# Changes to a minibinder against the 3-isopropylmalate dehydratase small subunit

Target, the 3-isopropylmalate dehydratase small subunit: MKIRGRALVYGDKIDTDVIIPAKYLVYTDPALLGQHAMEPLDPEFPKKAKGAVLVAGRAFGMGSSREQAALALKGAGVLAVVAESFARIFFRNAINVGLPVLQAPGIREKVKDGDEVELDVEGGIVRNITTGEVIVGKPLRGLPLEILKAGGLLNYLKNSR

Starting binder: QSEEEIKEKMIKEFTPYIKRHFKKYKKELDEYFEDDYGEEISEEEDEILYYKMAEEMYESLNQ

Co-folded model of the target and the binder:
């Protein structure tokens, strides 16, 4: 599974209230959620997110267990998230909704906002196409990878009957 | 033989299947994060997700 897009780079400890503020949790439509993704940190994020790879630091998705955080990023058109580390519940929620995620220590040091990047989720590799650098992350394998390839948990369960 | 009875029967059939897959999924995610010290996902959150998935499977088959 290879994913290519322009990097939008953010910092550490981006919690679920930043990813999708609680006042928008009344929405169930991913497109509506996506219009407000990252709003407290970057009000311009929804205009930039389509076709982007979100690059973040440590503990991305910390805080409450709201599934809407992953849905909001997907609904905004984010192709994947690469972070130094993730909150476990956000990582699961992203895979569950078919949003690719890759843990890559050192990513913040090697990718600048606007760089073109290519992710190999199965290989655990991030290629910075703009600079030629390669960042080694932690590959997805097993059932998490199969769920992601199916486009999310619901699709995986329907196909595996 | 109501629609609600059919829905409940199908949810009951889906739930053991979903739980089995989730047990493996949780184990493999735990292995992925074994060197990280993040928060564990509670059993209550898992049970809510099991029921939600079963309900969504029912709804998707009856569109």
């Amino acid at each position: 599974m290879k994913i290519r897009g322009r990097a939008l780079v953010y910092g550490d400890k981006i919690d679920t209230d930043v990813i999708i503020p609680a006042k928008y949790l009344v929405y169930t439509d991913p497109a509506l959620l996506g219009q407000h993704a990252m709003e407290p940190l970057d009000p311009e994020f929804p205009k930039k997110a389509k076709g982007a790879v979100l690059v973040a630091g440590r503990a991305f998705g910390m805080g409450s267990s709201r599934e809407q955080a992953a849905l909001a990023l997907k609904g905004a058109g984010v192709l994947a998230v690469v972070a130094e580390s993730f909150a476990r519940i956000f990582f699961r929620n992203a895979i569950n909704v078919g949003l690719p995620v890759l843990q890559a220590p050192g990513i913040r040091e090697k990718v600048k906002d606007g760089d073109e990047v290519e992710l190999d989720v199965e290989g655990g590799i991030v290629r910075n196409i703009t600079t030629g650098e390669v960042i080694v992350g932690k590959p997805l394998r097993g059932l998490p990878l199969e769920i992601l390839k199916a486009g999310g948990l619901l699709n995986y369960l329907k196909n595996s009957r | 033989q109501s629609e609600e009875e059919i829905k409940e029967k199908m949810i009951k059939e889906f739930t053991p299947y979903i739980k089995r897959h989730f047990k493996k999924y949780k184990k493999e995610l735990d292995e992925y994060f074994e060197d990280d010290y993040g928060e564990e996902i509670s059993e209550e959150e898992d049970e809510i997700l099991y029921y939600k998935m079963a309900e969504e499977m029912y709804e998707s088959l009856n569109q």

All structures and binding outcomes here are computed predictions, with no experimental measurements behind them.

## Helix contacts and the connecting loop

The mutant p.Tyr17Met/p.Phe22Trp was predicted to impair binding relative to the starting binder, the initial working design. In helix 1, Tyr17 had hydrogen-bonded to the backbone of target Leu157, Ser160 and Arg161, while Phe22 lay against target Arg92 and Leu153. The mutant could not be placed reliably, but the missing hydroxyl or the larger ring may have been responsible.

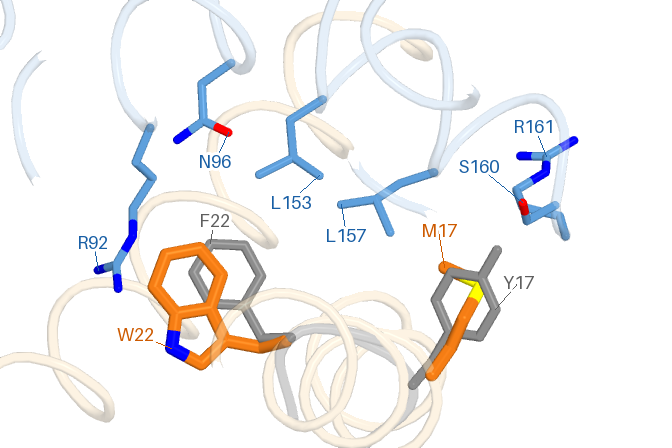
The p.Tyr17Met/p.Phe22Trp changes, with old side chains in gray, new ones in orange and target residues, including Arg92, Leu153 and Leu157, in blue. Dashes in these pictures mark polar contacts in a single prediction; the text counts only contacts that most of the models share.

A large impairment of binding was predicted for p.Ile41Leu/p.Glu45Ser. Loop residue Ile41 had rested on target Arg88, Ile89 and Arg92, and Glu45 of helix 2 had hydrogen-bonded to target Ser65. Altered branching or a shorter polar side chain could have disturbed these contacts, although the new arrangement was uncertain.

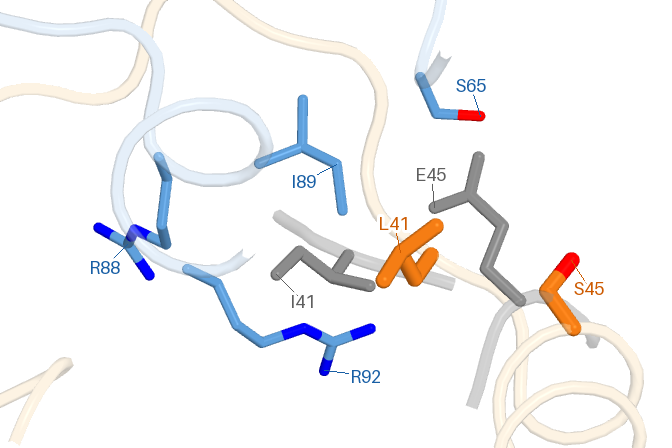
The p.Ile41Leu/p.Glu45Ser mutant superimposed on the earlier pose, with target Ser65, Arg88, Ile89 and Arg92.

The single change p.Asp46Lys was predicted to impair binding. Asp46, in helix 2, had formed a salt bridge with target Arg92. No dependable complex emerged, but repulsion between lysine and arginine was a plausible cause.

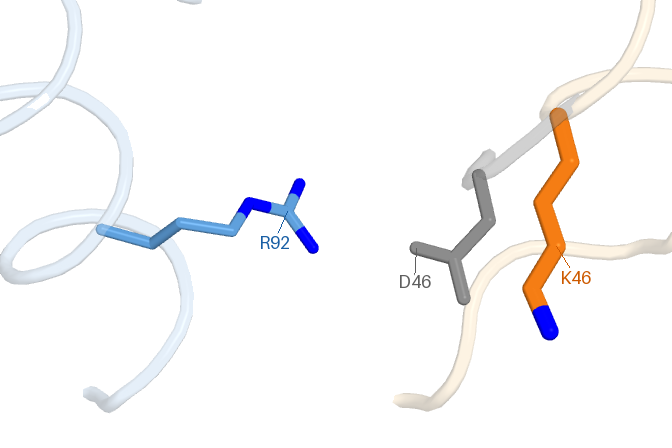
The p.Asp46Lys change beside target Arg92.

Mutant p.Tyr32Asn/p.Leu61Met was predicted to impair binding severely. Tyr32, ending helix 1, had contacted target Phe91, Gln103, Lys138 and Leu140, and Leu61 of helix 2 had touched target Arg161. Loss of the aromatic surface was a likely cost, though the changes were not separated and the binding mode was unresolved.

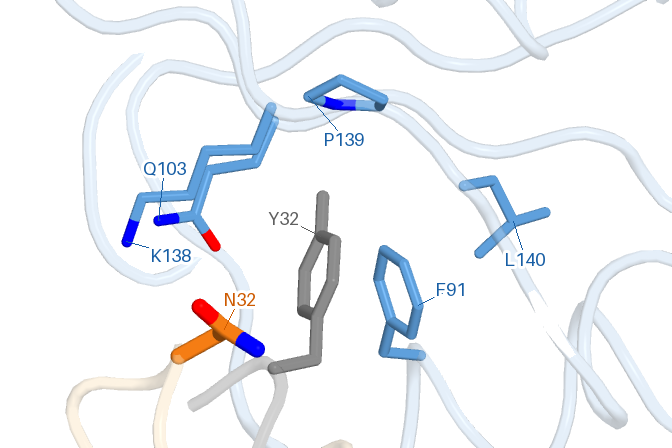
The p.Tyr32Asn change near target Phe91, Gln103, Lys138 and Leu140.

For p.Glu31Ala/p.Tyr32Met/p.Glu39Leu, the prediction was greatly impaired binding. Binder Glu31 and Glu39 had only grazed target Lys138 and Arg88, respectively, so suspicion fell on position 32, where flexible methionine might poorly replace a flat ring. This remained an inference, as the mutant had no reliable placement.

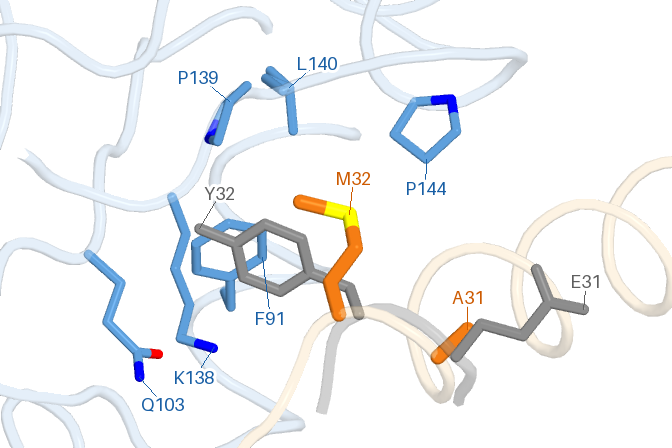
The p.Glu31Ala/p.Tyr32Met changes with target Phe91, Gln103, Lys138 and Leu140.

The pair p.Tyr32Gln/p.Glu56Trp was predicted to impair binding. Glutamine could still form hydrogen bonds but offered target Phe91 no ring, and tryptophan added bulk where Glu56 of helix 2 had met target Leu154. With the modelled complex in doubt, neither change could be singled out.

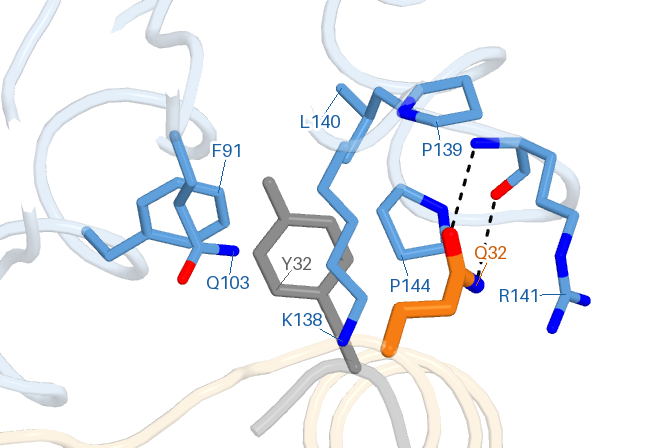
The p.Tyr32Gln change with target Phe91, Gln103 and Lys138 to Arg141.

Binding was predicted to be strongly impaired by p.Ile18Val/p.Tyr25Arg. Tyr25 of helix 1 had sat among target Arg92, Ile95, Asn96, Leu143, Pro144 and Ile147, hydrogen-bonding to Asn96 and the Arg92 backbone. A positive charge probably suited this partly hydrophobic pocket poorly, while valine shortened a side chain that had reached target Leu157. The new contacts could not be established.

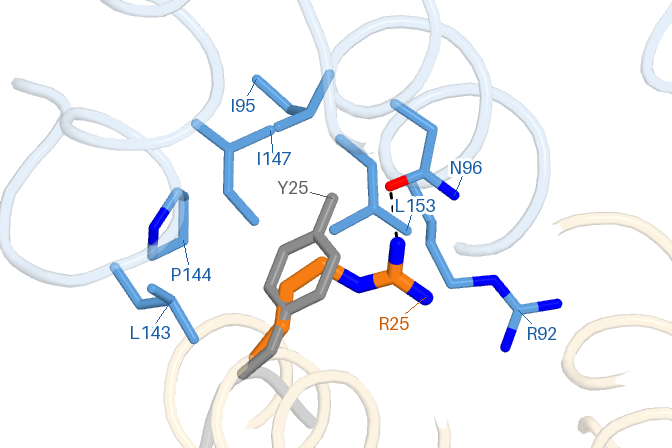
The p.Tyr25Arg change among target Arg92, Ile95, Asn96, Leu143, Pro144 and Ile147.

Mutant p.Glu28Met/p.Glu39Asp was predicted to impair binding. Binder Glu28 had hydrogen-bonded to the backbone of Leu143 at the start of a target helix, a setting that generally favors a carboxylate. Losing that bond seemed more consequential than shortening the binder's peripheral Glu39, although no trustworthy pose was available to confirm it.

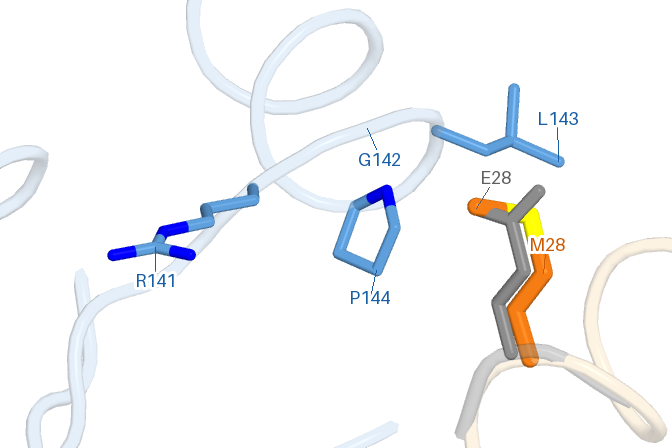
The p.Glu28Met change beside target Arg141 to Pro144.

## The loop and its surroundings near target Arg88

The loop change p.Tyr37Ala was predicted to improve binding and entered the working design. Neither residue made a lasting target contact here. Elsewhere, binder Leu49 came against target Arg92, and binder Asp30 lost its salt bridge to target Arg88. The loop may have settled differently, but the contacts did not clearly explain the gain.

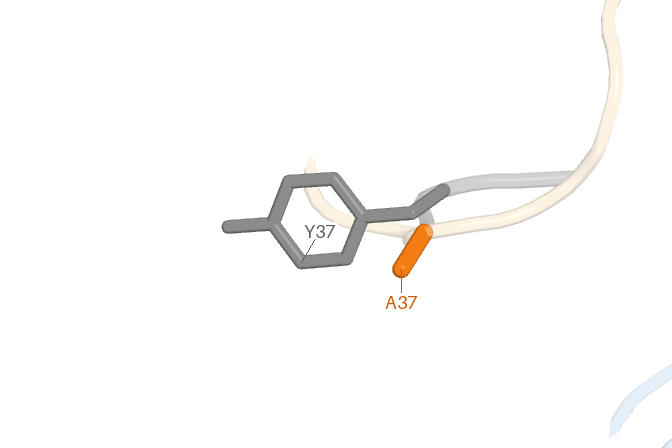
The p.Tyr37Ala change, with no target residue near enough to be drawn.

With p.Lys23Tyr/p.Glu40Asp, predicted binding was essentially unchanged, and the pair was not kept. Position 23 of helix 1 made no steady contact with either side chain. In the loop, Asp40 turned a glancing contact with target Arg88 into a salt bridge, without evident net benefit.

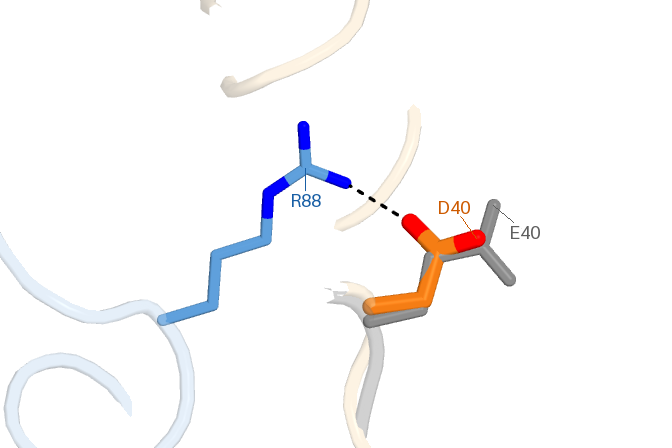
The p.Glu40Asp change beside target Arg88.

Improved binding was predicted for p.Tyr32His/p.Ile41Thr/p.Tyr51Arg, and all three changes were carried forward. Binder His32 stayed against target Phe91 and Lys138 but gave up Gln103 and Leu140. Unlike the earlier replacements, it retained an aromatic ring, which may be why it was tolerated. Binder Thr41 touched target Ile89 and hydrogen-bonded to Arg92, while Arg51 of helix 2 made no steady contact. No single change could be credited. Binder Asp46 lost its bridge to target Arg92, suggesting that this pairing was dispensable.

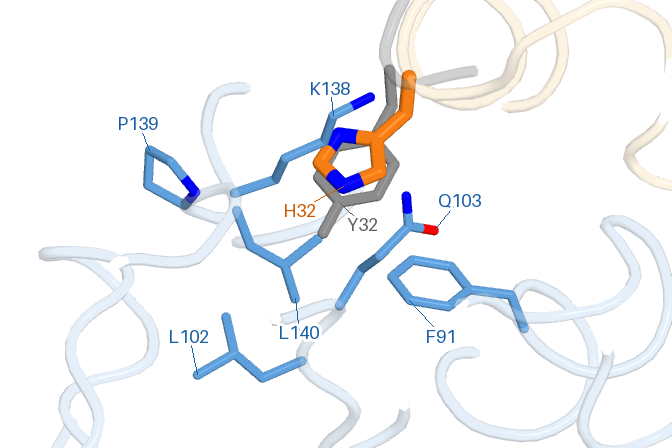
The p.Tyr32His change with target Phe91, Gln103, Lys138 and Leu140.

## The hydrophobic face around target Leu153 and Leu157

Mutant p.His21Val/p.Met53Tyr was predicted to improve binding and became the working design. Val21 of helix 1 preserved contact with target Tyr156 and Leu157. Tyr53 of helix 2 covered target Leu153, Leu154 and Leu157, as methionine had, and added a hydrogen bond to target Glu67. Binder Asp36 also engaged target Arg58 and Ser85. Tyrosine plausibly suited a hydrophobic patch with a polar rim, though it was not tested alone.

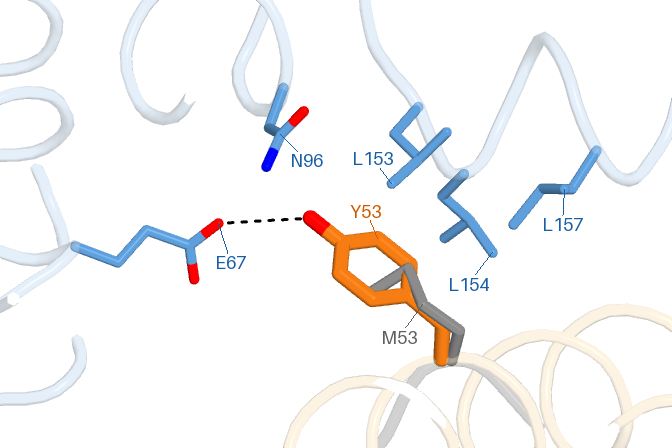
The p.Met53Tyr change with target Glu67, Leu153, Leu154 and Leu157.

On its own, p.Val21Tyr was predicted to impair binding severely. The ring kept valine's partners and also reached target Leu143, Ile147 and Leu153, while binder Asp36 lost its salt bridge to target Arg58. More contact thus did not mean a better fit, perhaps because the ring crowded the pocket occupied by binder Tyr25.

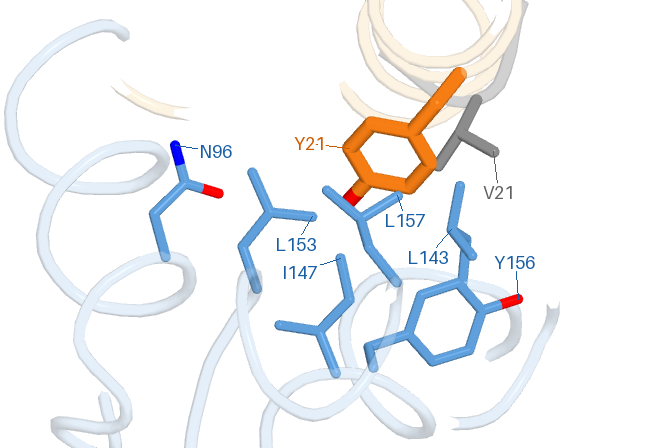
The p.Val21Tyr change among target Leu143, Ile147, Leu153, Tyr156 and Leu157.

## The flanks of the interface

Predicted binding stayed about level with p.Glu40Asp/p.Met57Leu/p.Glu59Asp, which was not adopted. Binder Asp40 reproduced glutamate's contact with target Arg88 and salt bridge to Arg92. In helix 2, Leu57 exchanged target Leu157 for Lys158 and Arg161, and position 59 remained without a steady partner. These conservative changes appeared to preserve the existing chemistry.

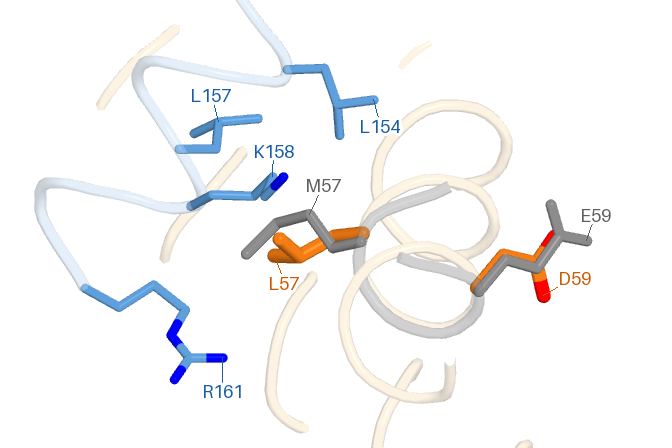
The p.Met57Leu/p.Glu59Asp changes with target Leu154, Leu157, Lys158 and Arg161.

Mutant p.Glu34Gly/p.Glu40Asp/p.Leu49Phe had little effect on predicted binding and was set aside. Glycine removed a loop contact with target Ser85, binder Asp40 maintained the bridge to target Arg92, and Phe49 of helix 2 newly reached target Leu153. The gain and loss may have cancelled.

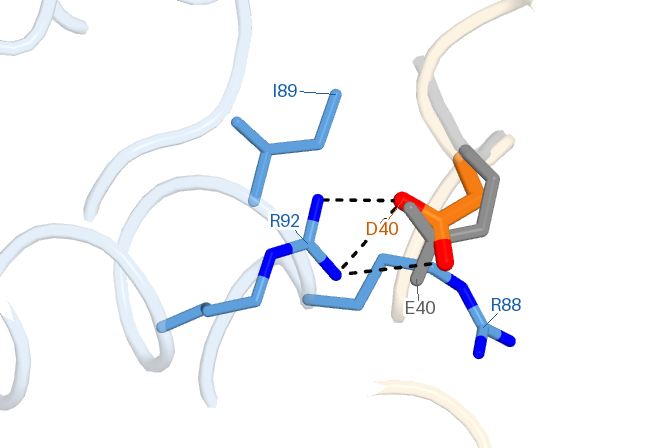
The p.Glu40Asp change near target Arg88, Ile89 and Arg92.

No appreciable shift in binding was predicted for p.Phe33Leu/p.Met57Leu, so the working design stood. Loop residue Leu33 lay against target Arg88 and Phe91, as phenylalanine had, and binder Leu57 met target Leu154, Lys158 and Arg161 instead of Leu157. Both positions stayed hydrophobic, which may have sufficed.

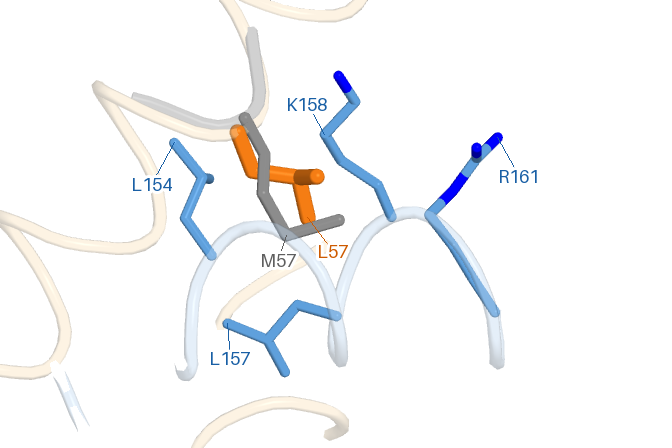
The p.Met57Leu change beside target Leu154, Leu157, Lys158 and Arg161.

Alone, p.Phe33Leu left predicted binding much the same and was not retained. Contacts with target Arg88 and Phe91 persisted, suggesting that this loop position did not require an aromatic ring.

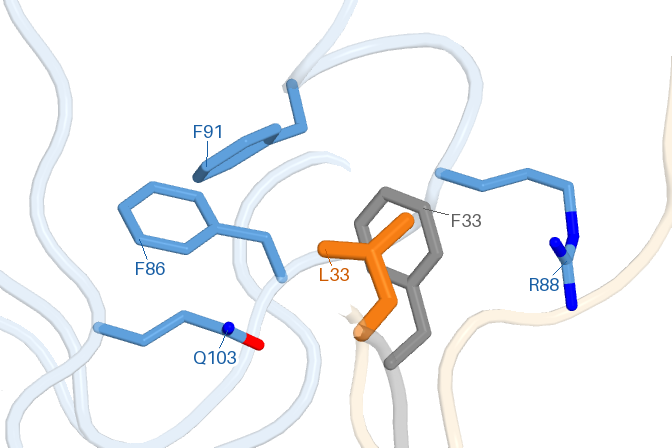
The p.Phe33Leu change with target Phe86, Arg88, Phe91 and Gln103.

The isolated change p.Met57Leu was predicted to be roughly neutral for binding and was not carried forward. Leucine kept target Leu157 and added Leu154, Lys158 and Arg161, while binder Glu45 lost its hydrogen bond to target Ser65. The broader contact brought no apparent advantage.

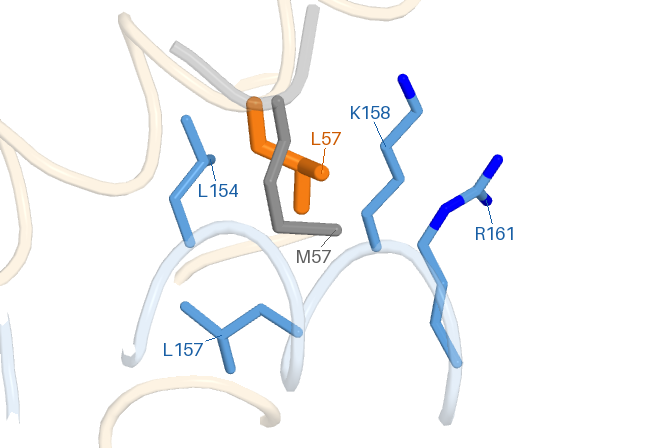
The single p.Met57Leu change with target Leu154, Leu157, Lys158 and Arg161.

Mutant p.Phe22Leu/p.Glu34Arg was predicted to impair binding greatly. Binder Leu22 touched target Leu153 instead of Arg92, binder Arg34 lost glutamate's contact with target Ser85, and binder Tyr25 slipped off target Ile95. Since a mutant with glycine at position 34 had tolerated losing the same serine contact, the likelier causes were the missing ring or an added positive charge near an arginine-rich surface.

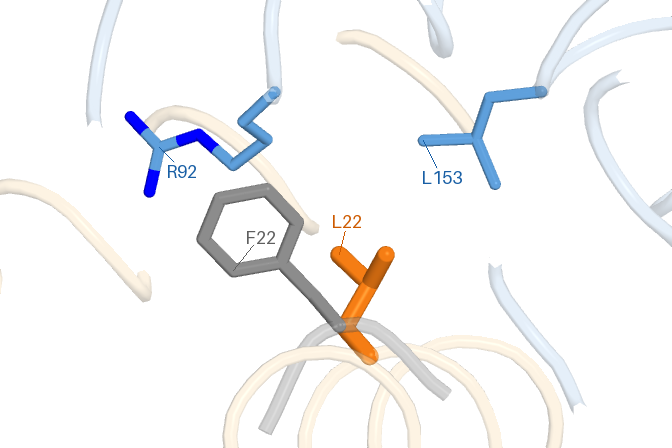
The p.Phe22Leu change with target Arg92 and Leu153.

## The whole interface

The best design carried p.His21Val/p.Tyr32His/p.Tyr37Ala/p.Ile41Thr/p.Tyr51Arg/p.Met53Tyr. Its interface was modelled with confidence, and it was predicted to bind far better than the starting binder.

Final binder: QSEEEIKEKMIKEFTPYIKRVFKKYKKELDEHFEDDAGEETSEEEDEILYRKYAEEMYESLNQ

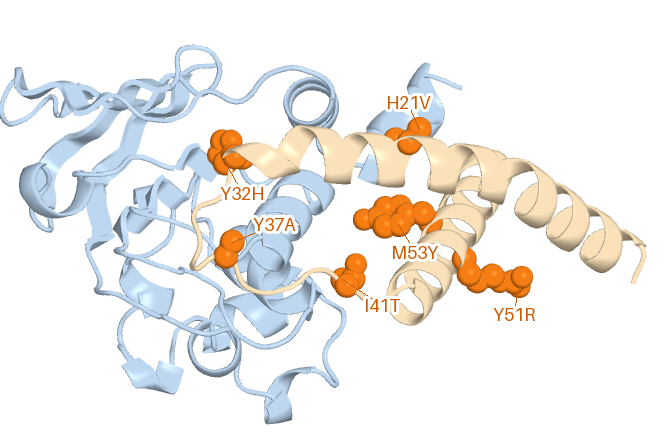
The final complex, with the target in pale blue, the binder in pale orange and side chains that differ from the start as orange spheres.

The predictions favored a binder that placed Tyr25 in the pocket around target Ile95, Asn96 and Ile147, with Glu28 at the backbone of target Leu143 and Phe22 and Leu29 against target Arg92. Beside target Phe91, they favored an aromatic ring at binder position 32 and accepted phenylalanine or leucine at 33. The target's leucine-rich face was covered by binder Tyr17, Ile18, a compact Val21, methionine or leucine at 57, and Tyr53, which also bonded to target Glu67. The preferred loop had small residues at 37 and 41, lying against target Arg88 and Ile89 in the final model, and acidic residues at 36 and 40 facing target Arg58 and Arg92.

The predictions most clearly disfavored a bulky tyrosine at binder position 21 and lysine at 46, each tested alone. Less certainly, because the changes came in combinations, they argued against removing the rings at 17, 22, 25 and 32 or the carboxylate at 28.